Antibody Fv variants against a DUF6771 family protein

The target was a DUF6771 family protein from Sphingomonadaceae.

Target sequence: MTSLMISTILAVIERSPQWVRHDLGSRETAIRARAEETLAAMIAAAVQDERDAPSTMQQLTPPLPRPSR

Starting Fv, numbered sequentially along each chain: VH: QVQLQQSGPRLVRPSQTLSLTCAISGDSVSSTLIIWSWIRQSPSRGLEWLGRTFLTSRWHNDYAVSVKSRITVNPDTSRNQFTLQLNSVTPEDTALYYCARRLVLPLSDDTEDLYYWGQGTLVTVSS VL: QSALTQPASVSGSPGQSITISCTGTSSNIGAGGFVNWYQQHPDKAPKVLLYEVTKRLSGVSSRFSGSKSGNTASLTISGLQAEDQADYHCSSRGSGNSTVFGGGTKLTVL

Modelled complex:
């Protein structure tokens, strides 16, 4: 459970948009807070999908969408 | 499939308020991590981003400096749409207006339109 | 008006490669991966080709590629085809979480 949760969160962080990654280091408090809230919302969505998914689907990659390939 | 359908007046008089609507099907305006935007295009200025709204734990709004004093972009959850209000228009506001949808993060590995634009609404501001 | 500078027009013959530039500042293009490219055929809405400098949307041909060096982003179209004749726009972020566009480039295929 803990390692699956860590894997889910790592996948979200890896897929984060460049503007979120960039703004987490911003010296402007409002810009940084927006990025923190956005990242938190992305993690929350991924964790909720893990809890709502059938057991078989919990072995899949994170449910959050990726940029189109 | 997500679709954006624009509606609103095609002619607005100077000093009036321009109001446009973007109706959404195949998605919810209150979906988190979806950015809803207005962009306009004119021959003299090209593409201009006007503003956006999106939901995380709360609604965020951003507006272009050039229109910030006159613009409002609002979600309308009851009608599943979002709107543009631009106050005190002048002939310089004559343009083709687009609404657009952008994902902050795609929902799947497969093809989804990360950036989808409405059909456009040509608005003329003239006496 | 345009925060980003694009050439007004570019032309090429079928089969050639062409590059469209988009020049901004260290505050937008130079700051990170904030570059999108759009294709717009006459009387159509723009559609996204590339985002985050190099990433293609699904269904976009691998003939389209993007790069960035310093404050200049580039869209390269290899194996130019008649259907590539269109207007091309770039965008980046601006101040206050805004979005800024280039002035657009008309590509003519000879």
């Amino acid at each position: 459970m803990t390692s699956l949760m860590i894997s889910t969160i790592l996948a979200v962080i890896e897929r984060s948009p460049q503007w979120v990654r960039h703004d987490l280091g911003s010296r402007e408090t409002a810009i940084r807070a927006r990025a923190e809230e956005t990242l938190a919302a992305m993690i929350a969505a991924a964790v909720q999908d893990e809890r709502d998914a059938p057991s078989t689907m919990q072995q899949l990659t994170p449910p959050l969408p990726r940029p189109s390939r | 499939q997500v679709q954006l359908q624009q509606s609103g007046p095609r002619l607005v008089r100077p000093s009036q308020t321009l109001s446009l609507t973007c109706a959404i099907s195949g998605d919810s305006v209150s979906s988190t991590l979806i950015i809803w935007s207005w962009i306009r295009q004119s021959p003299s200025r090209g593409l201009e981003w006007l503003g956006r709204t999106f939901l995380t734990s709360r609604w965020h709004n951003d507006y272009a400096v050039s229109v910030k004093s006159r613009i409002t972009v609002n979600p309308d959850t009851s009608r599943n749409q979002f709107t543009l209000q631009l106050n005190s228009v002048t002939p310089e506001d004559t343009a083709l207006y687009y609404c657009a949808r952008r994902l902050v993060l795609p929902l799947s590995d497969d093809t989804e339109d990360l950036y989808y634009w409405g059909q456009g609404t040509l608005v003329t501001v003239s006496s | 008006q345009s925060a980003l500078t694009q050439p007004a027009s570019v032309s090429g013959s079928p089969g050639q490669s062409i590059t469209i530039s988009c020049t901004g500042t260290s505050s937008n293009i130079g700051a990170g991966g904030f570059v999108n490219w759009y294709q717009q055929h006459p009387d159509k809405a723009p559609k996204v080709l590339l985002y985050e400098v190099t990433k293609r949307l699904s269904g976009v041909s691998s003939r389209f590629s993007g790069s960035k060096s310093g404050n200049t982003a580039s869209l390269t179209i290899s194996g130019l085809q008649a259907e590539d004749q269109a207007d091309y726009h770039c965008s980046s972020r601006g101040s206050g979480n805004s979005t800024v566009f280039g002035g657009g480039t008309k590509l003519t295929v000879l």

All structures and effects on binding described here were computed, and none was measured in an experiment.

Trial 1. The takeaway for VH H60R was that predicted binding deteriorated relative to the parent, here the starting design. In CDR-H2, VH H60 had rested against target R34, whereas the arginine variant could not be placed with confidence. Repulsion was a plausible cause, since the edit put a positive charge beside target R34, which already had VH R52 nearby. The histidine stayed.

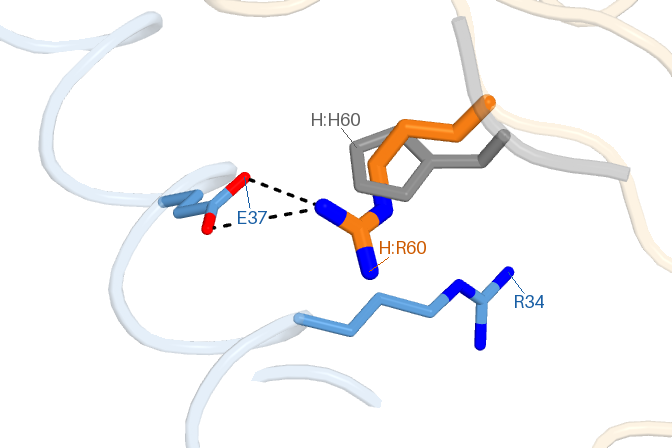
VH H60R is shown with target R34 and E37, with the old side chain in gray, the new one in orange and target residues in blue. Throughout, dashed lines are the polar contacts of just the one model drawn; only those that persist from model to model count as bonds in the text.

Trial 2. VH H60Y and VL N97F together were predicted to make the Fv a far more potent binder than the parent. VH Y60 kept the contact with target R34 and added packing and a hydrogen bond to target E37. In CDR-L3, VL N97 had only grazed target D23, I31 and R34, while the phenylalanine settled against the last two, probably because its ring suited the isoleucine and the hydrocarbon stem of the arginine. The pose shifted, and VH S57 also formed a hydrogen bond to target E37. This trial alone could not divide the credit, and both edits passed into the new parent.

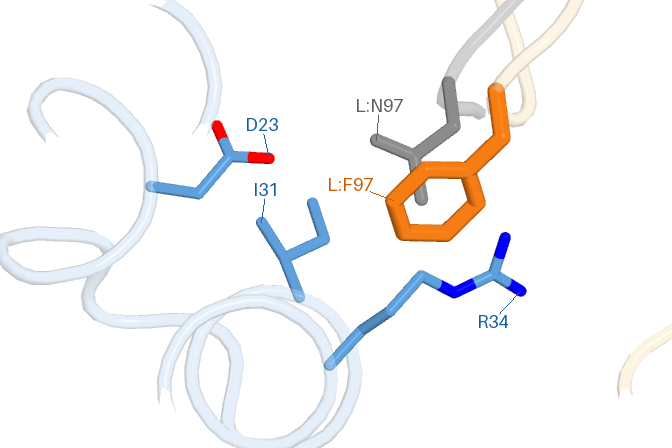
VL N97F is shown with target D23, I31 and R34.

Trial 3. After VH V104E, modeled affinity was about level with the parent's. The CDR-H3 valine had made only glancing contact with target P17 and T38. In an adjusted pose, the glutamate lay against target W19 and hydrogen-bonded to it, and VH S108 gained a backbone hydrogen bond to target R15. The cost of drawing a charge out of water may have canceled these gains. The edit was not kept.

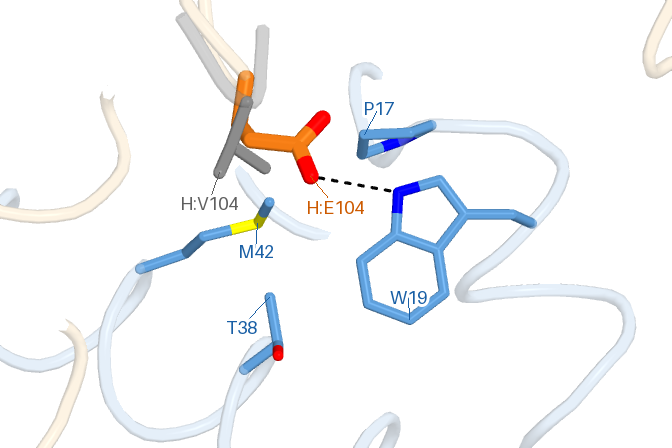
VH V104E is shown with target P17, W19, T38 and M42.

Trial 4. The computed outcome of VL R93P was a greatly destabilized complex. VL R93 in CDR-L3 had formed a salt bridge with target D23, and no reliable pose emerged for the variant. Proline both removed the charge and restricted the backbone, so either the lost pairing or a distorted loop could have been responsible. The parent was retained.

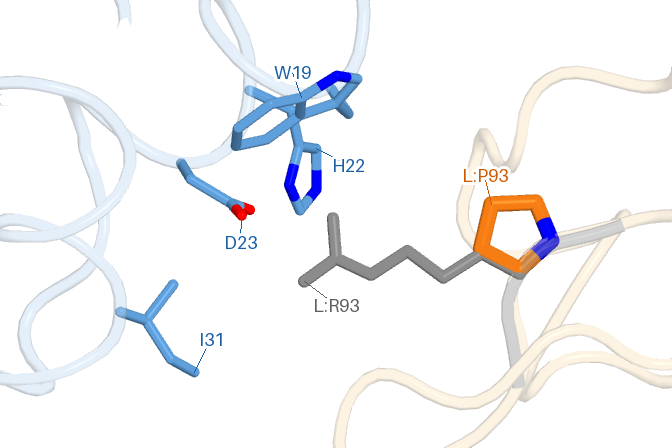
VL R93P is shown with target W19, H22, D23 and I31, with the variant laid onto the parent's pose.

Trial 5. For VH L33I, the takeaway was that predicted binding held roughly steady. The CDR-H1 leucine had covered A41 and M42 on a target helix. Isoleucine kept only the methionine contact, while the pose moved and brought VH T56 against target E37. A similarly sized aliphatic group appeared to be an adequate substitute, but the parent kept leucine.

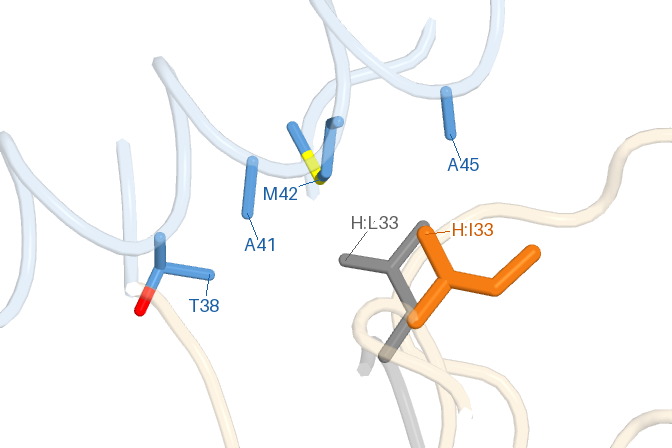
VH L33I is shown with target T38, A41, M42 and A45.

Trial 6. VH L33A with VH L105D was expected to leave the Fv less potent at binding than the parent. VH A33 gave up the packing against target A41 and M42 and merely brushed target R66. In CDR-H3, VH D105 traded the leucine's contact with target M42 for a salt bridge to target R15. As the Fv repositioned, VH T56 hydrogen-bonded to target T38 and VH P106 met target R15 and P17, but VL F34 left target W19 and VL E52 lost its hydrogen bond to the backbone of target Q18. Taking two leucines off target M42 may have outweighed the new contacts, though neither edit was tested alone. Both were dropped.

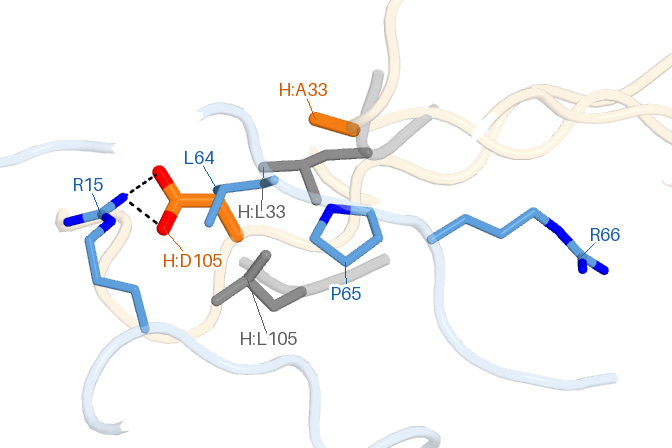
VH L33A and VH L105D are shown with target R15, L64, P65 and R66, with the parent laid onto the new pose.

Trial 7. After VH L33W, the Fv showed a loss in predicted affinity relative to the parent. Tryptophan retained the leucine's contacts with target A41 and M42 and also reached target T38 and L64. In the altered pose, VH L105 met target P17 and VL A31 made a backbone hydrogen bond to target H22. These added contacts did not account for the loss, although the bulky ring may have seated the Fv less comfortably. Leucine remained.

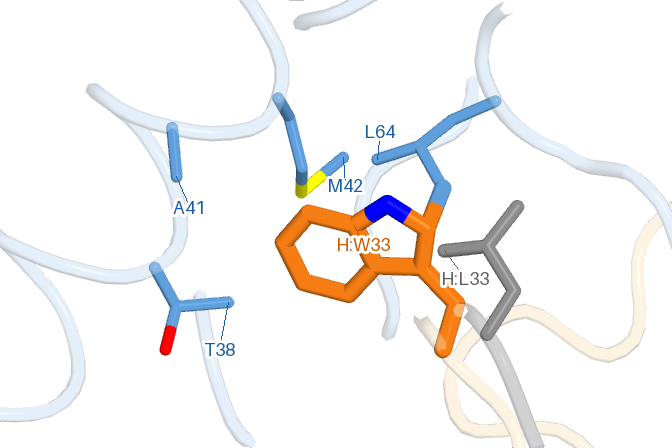
VH L33W is shown with target T38, A41, M42 and L64, with the parent laid onto the new pose.

Trial 8. The modeled outcome of VH L33Y was a far less stable complex than the parent's. Tyrosine lay against target A41 and M42, as leucine had, although the pose changed. Together with the tryptophan result, this suggested that the site accommodated aromatic rings poorly, but the contacts did not explain why tyrosine cost so much. The edit was discarded.

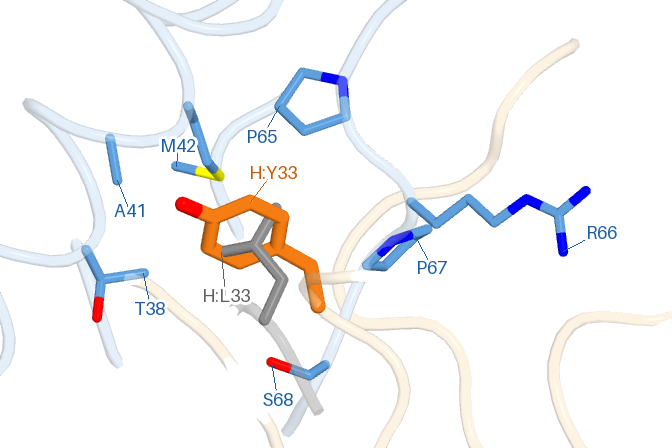
VH L33Y is shown with target T38, A41, M42, P65, R66, P67 and S68.

Trial 9. The takeaway for VL E52L combined with VL F97E was that predicted binding deteriorated sharply. In the parent, VL E52 of CDR-L2 had touched target P17 and Q18 and hydrogen-bonded to the latter's backbone, while VL F97 had covered target I31 and R34. The variant gave no dependable pose. A leucine side chain could not supply that hydrogen bond, and glutamate was presumably a poor replacement for the ring, even beside a positive target residue. The share of each edit was unresolved, and neither went forward.

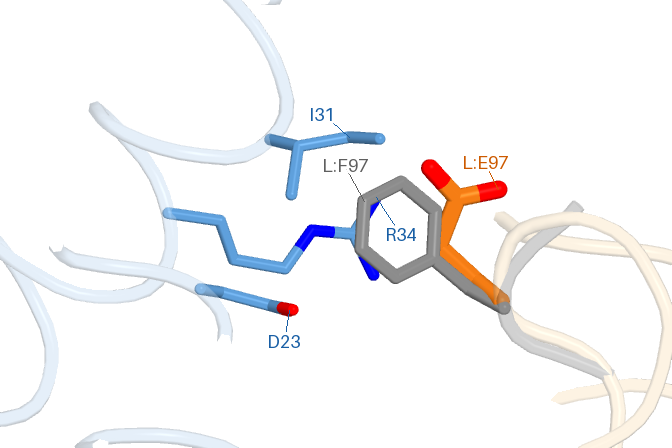
VL F97E is shown with target D23, I31 and R34, with the variant laid onto the parent's pose.

Trial 10. VH D109W and VL F34L were predicted to render the Fv a much less potent binder than the parent. VH D109 in CDR-H3 had lacked a consistent partner, and the tryptophan came to lie against target R15 in a shifted pose. In CDR-L1, VL F34 had spanned target Q18, W19 and H22, but leucine reached only the glutamine. Lost packing against the two aromatic target residues was a reasonable explanation, though the new tryptophan could also have contributed. The parent stood.

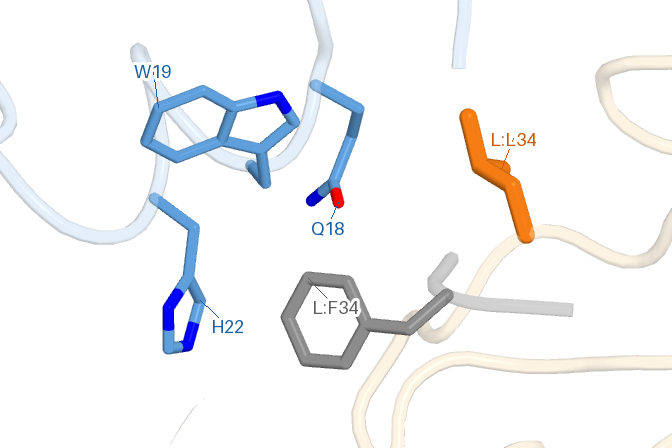
VL F34L is shown with target Q18, W19 and H22.

Trial 11. After VL F97S, computed affinity fell far below the parent's. The phenylalanine had lain across target I31 and R34, and with serine the placement of the Fv became uncertain. This single edit isolated the position and suggested that a small polar group could not replace the broad nonpolar surface, in keeping with the poorer designs that carried asparagine or glutamate there. VL F97 was retained.

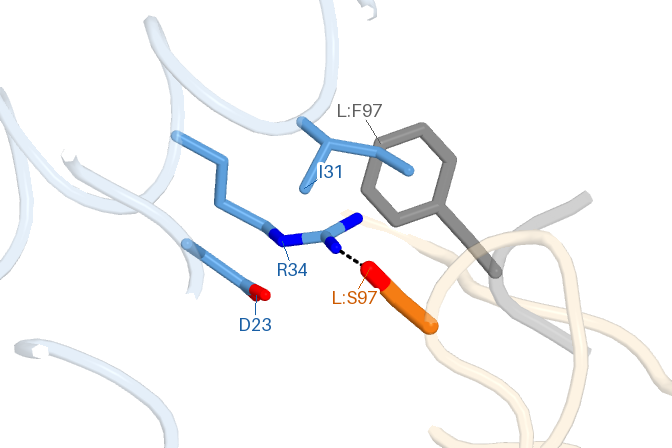
VL F97S is shown with target D23, I31 and R34.

Trial 12. The predicted outcome of VH L33V was a complex about as stable as the parent's. Like isoleucine, valine held on to target M42 and let go of target A41, while a change in pose set VH T56 against target E37. The position therefore seemed to accept branched aliphatic side chains of somewhat different sizes. The parent again kept leucine.

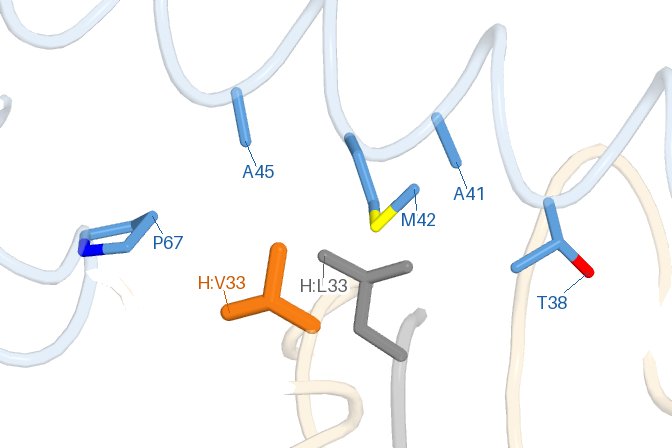
VH L33V is shown with target T38, A41, M42, A45 and P67.

Trial 13. For VH S31K, the takeaway was that predicted binding improved. Neither serine nor lysine at this CDR-H1 position touched the target consistently, so direct contacts offered no explanation. The pose did move, leaving an indirect effect on loop shape or overall charge as a possibility. The variant became the parent.

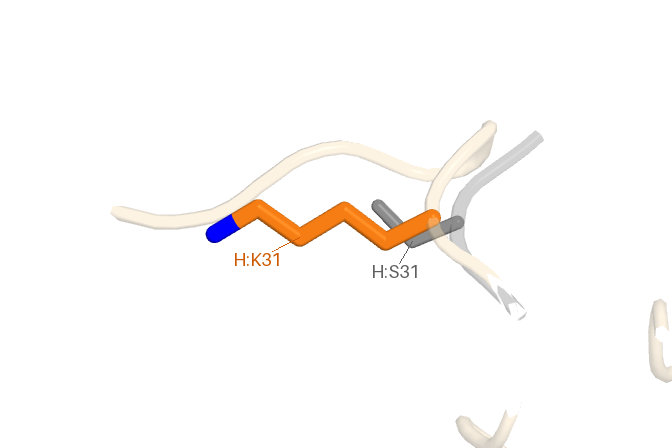
VH S31K is shown, with no target residue close enough to be drawn.

Trial 14. VH P106T was expected to make the Fv a more potent binder than the parent. The CDR-H3 proline had made a backbone hydrogen bond to target R15, which the threonine only skimmed. The new contacts arose elsewhere as the pose adjusted: VH L105 and L107 both met target V12, and VH T56 met target A41. Releasing the proline's constraint may have let the flanking leucines settle onto a nonpolar part of the target helix. The edit was carried forward.

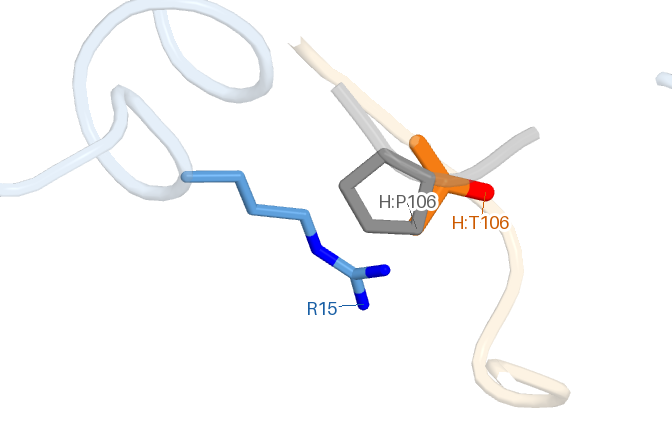
VH P106T is shown with target R15.

Trial 15. After VH Y60H, which restored the starting residue, predicted affinity was about on a par with the parent's. Histidine reproduced the tyrosine's packing against target R34 and its hydrogen bond to target E37, and added a hydrogen bond to the arginine. VH F54 and T56 also gained contact with target R34 and E37, respectively. Either polar ring seemed to serve, which pointed to VL N97F as the main source of the gain in trial 2, although the surrounding sequence had since changed. Tyrosine stayed.

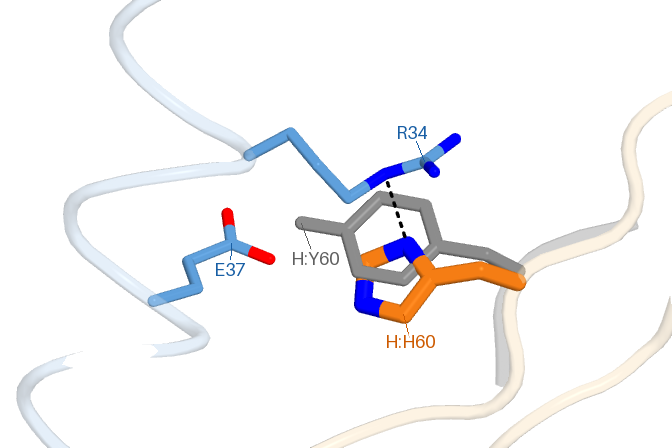
VH Y60H is shown with target R34 and E37.

The best design overall carried VH S31K, H60Y and P106T together with VL N97F. It was predicted to bind far better than the starting Fv, and its interface was modeled with confidence.

Final Fv: VH: QVQLQQSGPRLVRPSQTLSLTCAISGDSVSKTLIIWSWIRQSPSRGLEWLGRTFLTSRWYNDYAVSVKSRITVNPDTSRNQFTLQLNSVTPEDTALYYCARRLVLTLSDDTEDLYYWGQGTLVTVSS VL: QSALTQPASVSGSPGQSITISCTGTSSNIGAGGFVNWYQQHPDKAPKVLLYEVTKRLSGVSSRFSGSKSGNTASLTISGLQAEDQADYHCSSRGSGFSTVFGGGTKLTVL

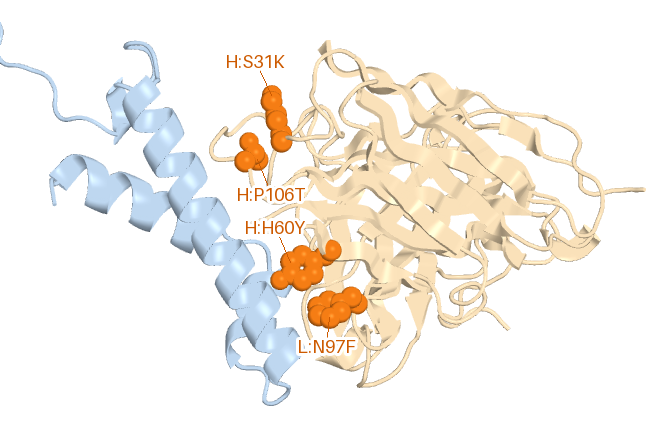
The whole final complex is shown with the target in pale blue, the Fv in pale orange and the side chains that differ from the start as orange spheres.

Around target I31 and R34, the predictions favored a large nonpolar ring at VL 97, with tyrosine or histidine at VH 60 to engage target R34 and E37. They also favored arginine at VL 93 opposite target D23. VH D62 made a further salt bridge to target R34 but was never varied. Around target Q18, W19 and H22, the favored designs kept the aromatic VL F34 and the hydrogen-bonding VL E52, although the evidence for each came from paired edits.

At target A41 and M42, the predictions favored a branched aliphatic residue at VH 33, whether leucine, isoleucine or valine. In CDR-H3 they preferred threonine to proline at VH 106. With that change, the nonpolar VH V104, L105 and L107 between them covered target A11, V12, R15, P17 and M42, while backbone hydrogen bonds from VH L107 and S108 and a salt bridge from VH D109 held target R15. Lysine was preferred to serine at VH 31 for no visible reason.

The predictions disfavored tryptophan or tyrosine at VH 33, arginine at VH 60, proline at VL 93 and a small polar residue at VL 97, as well as stripping the nonpolar cover from target M42. Extra contacts alone were an unreliable guide to better predicted binding.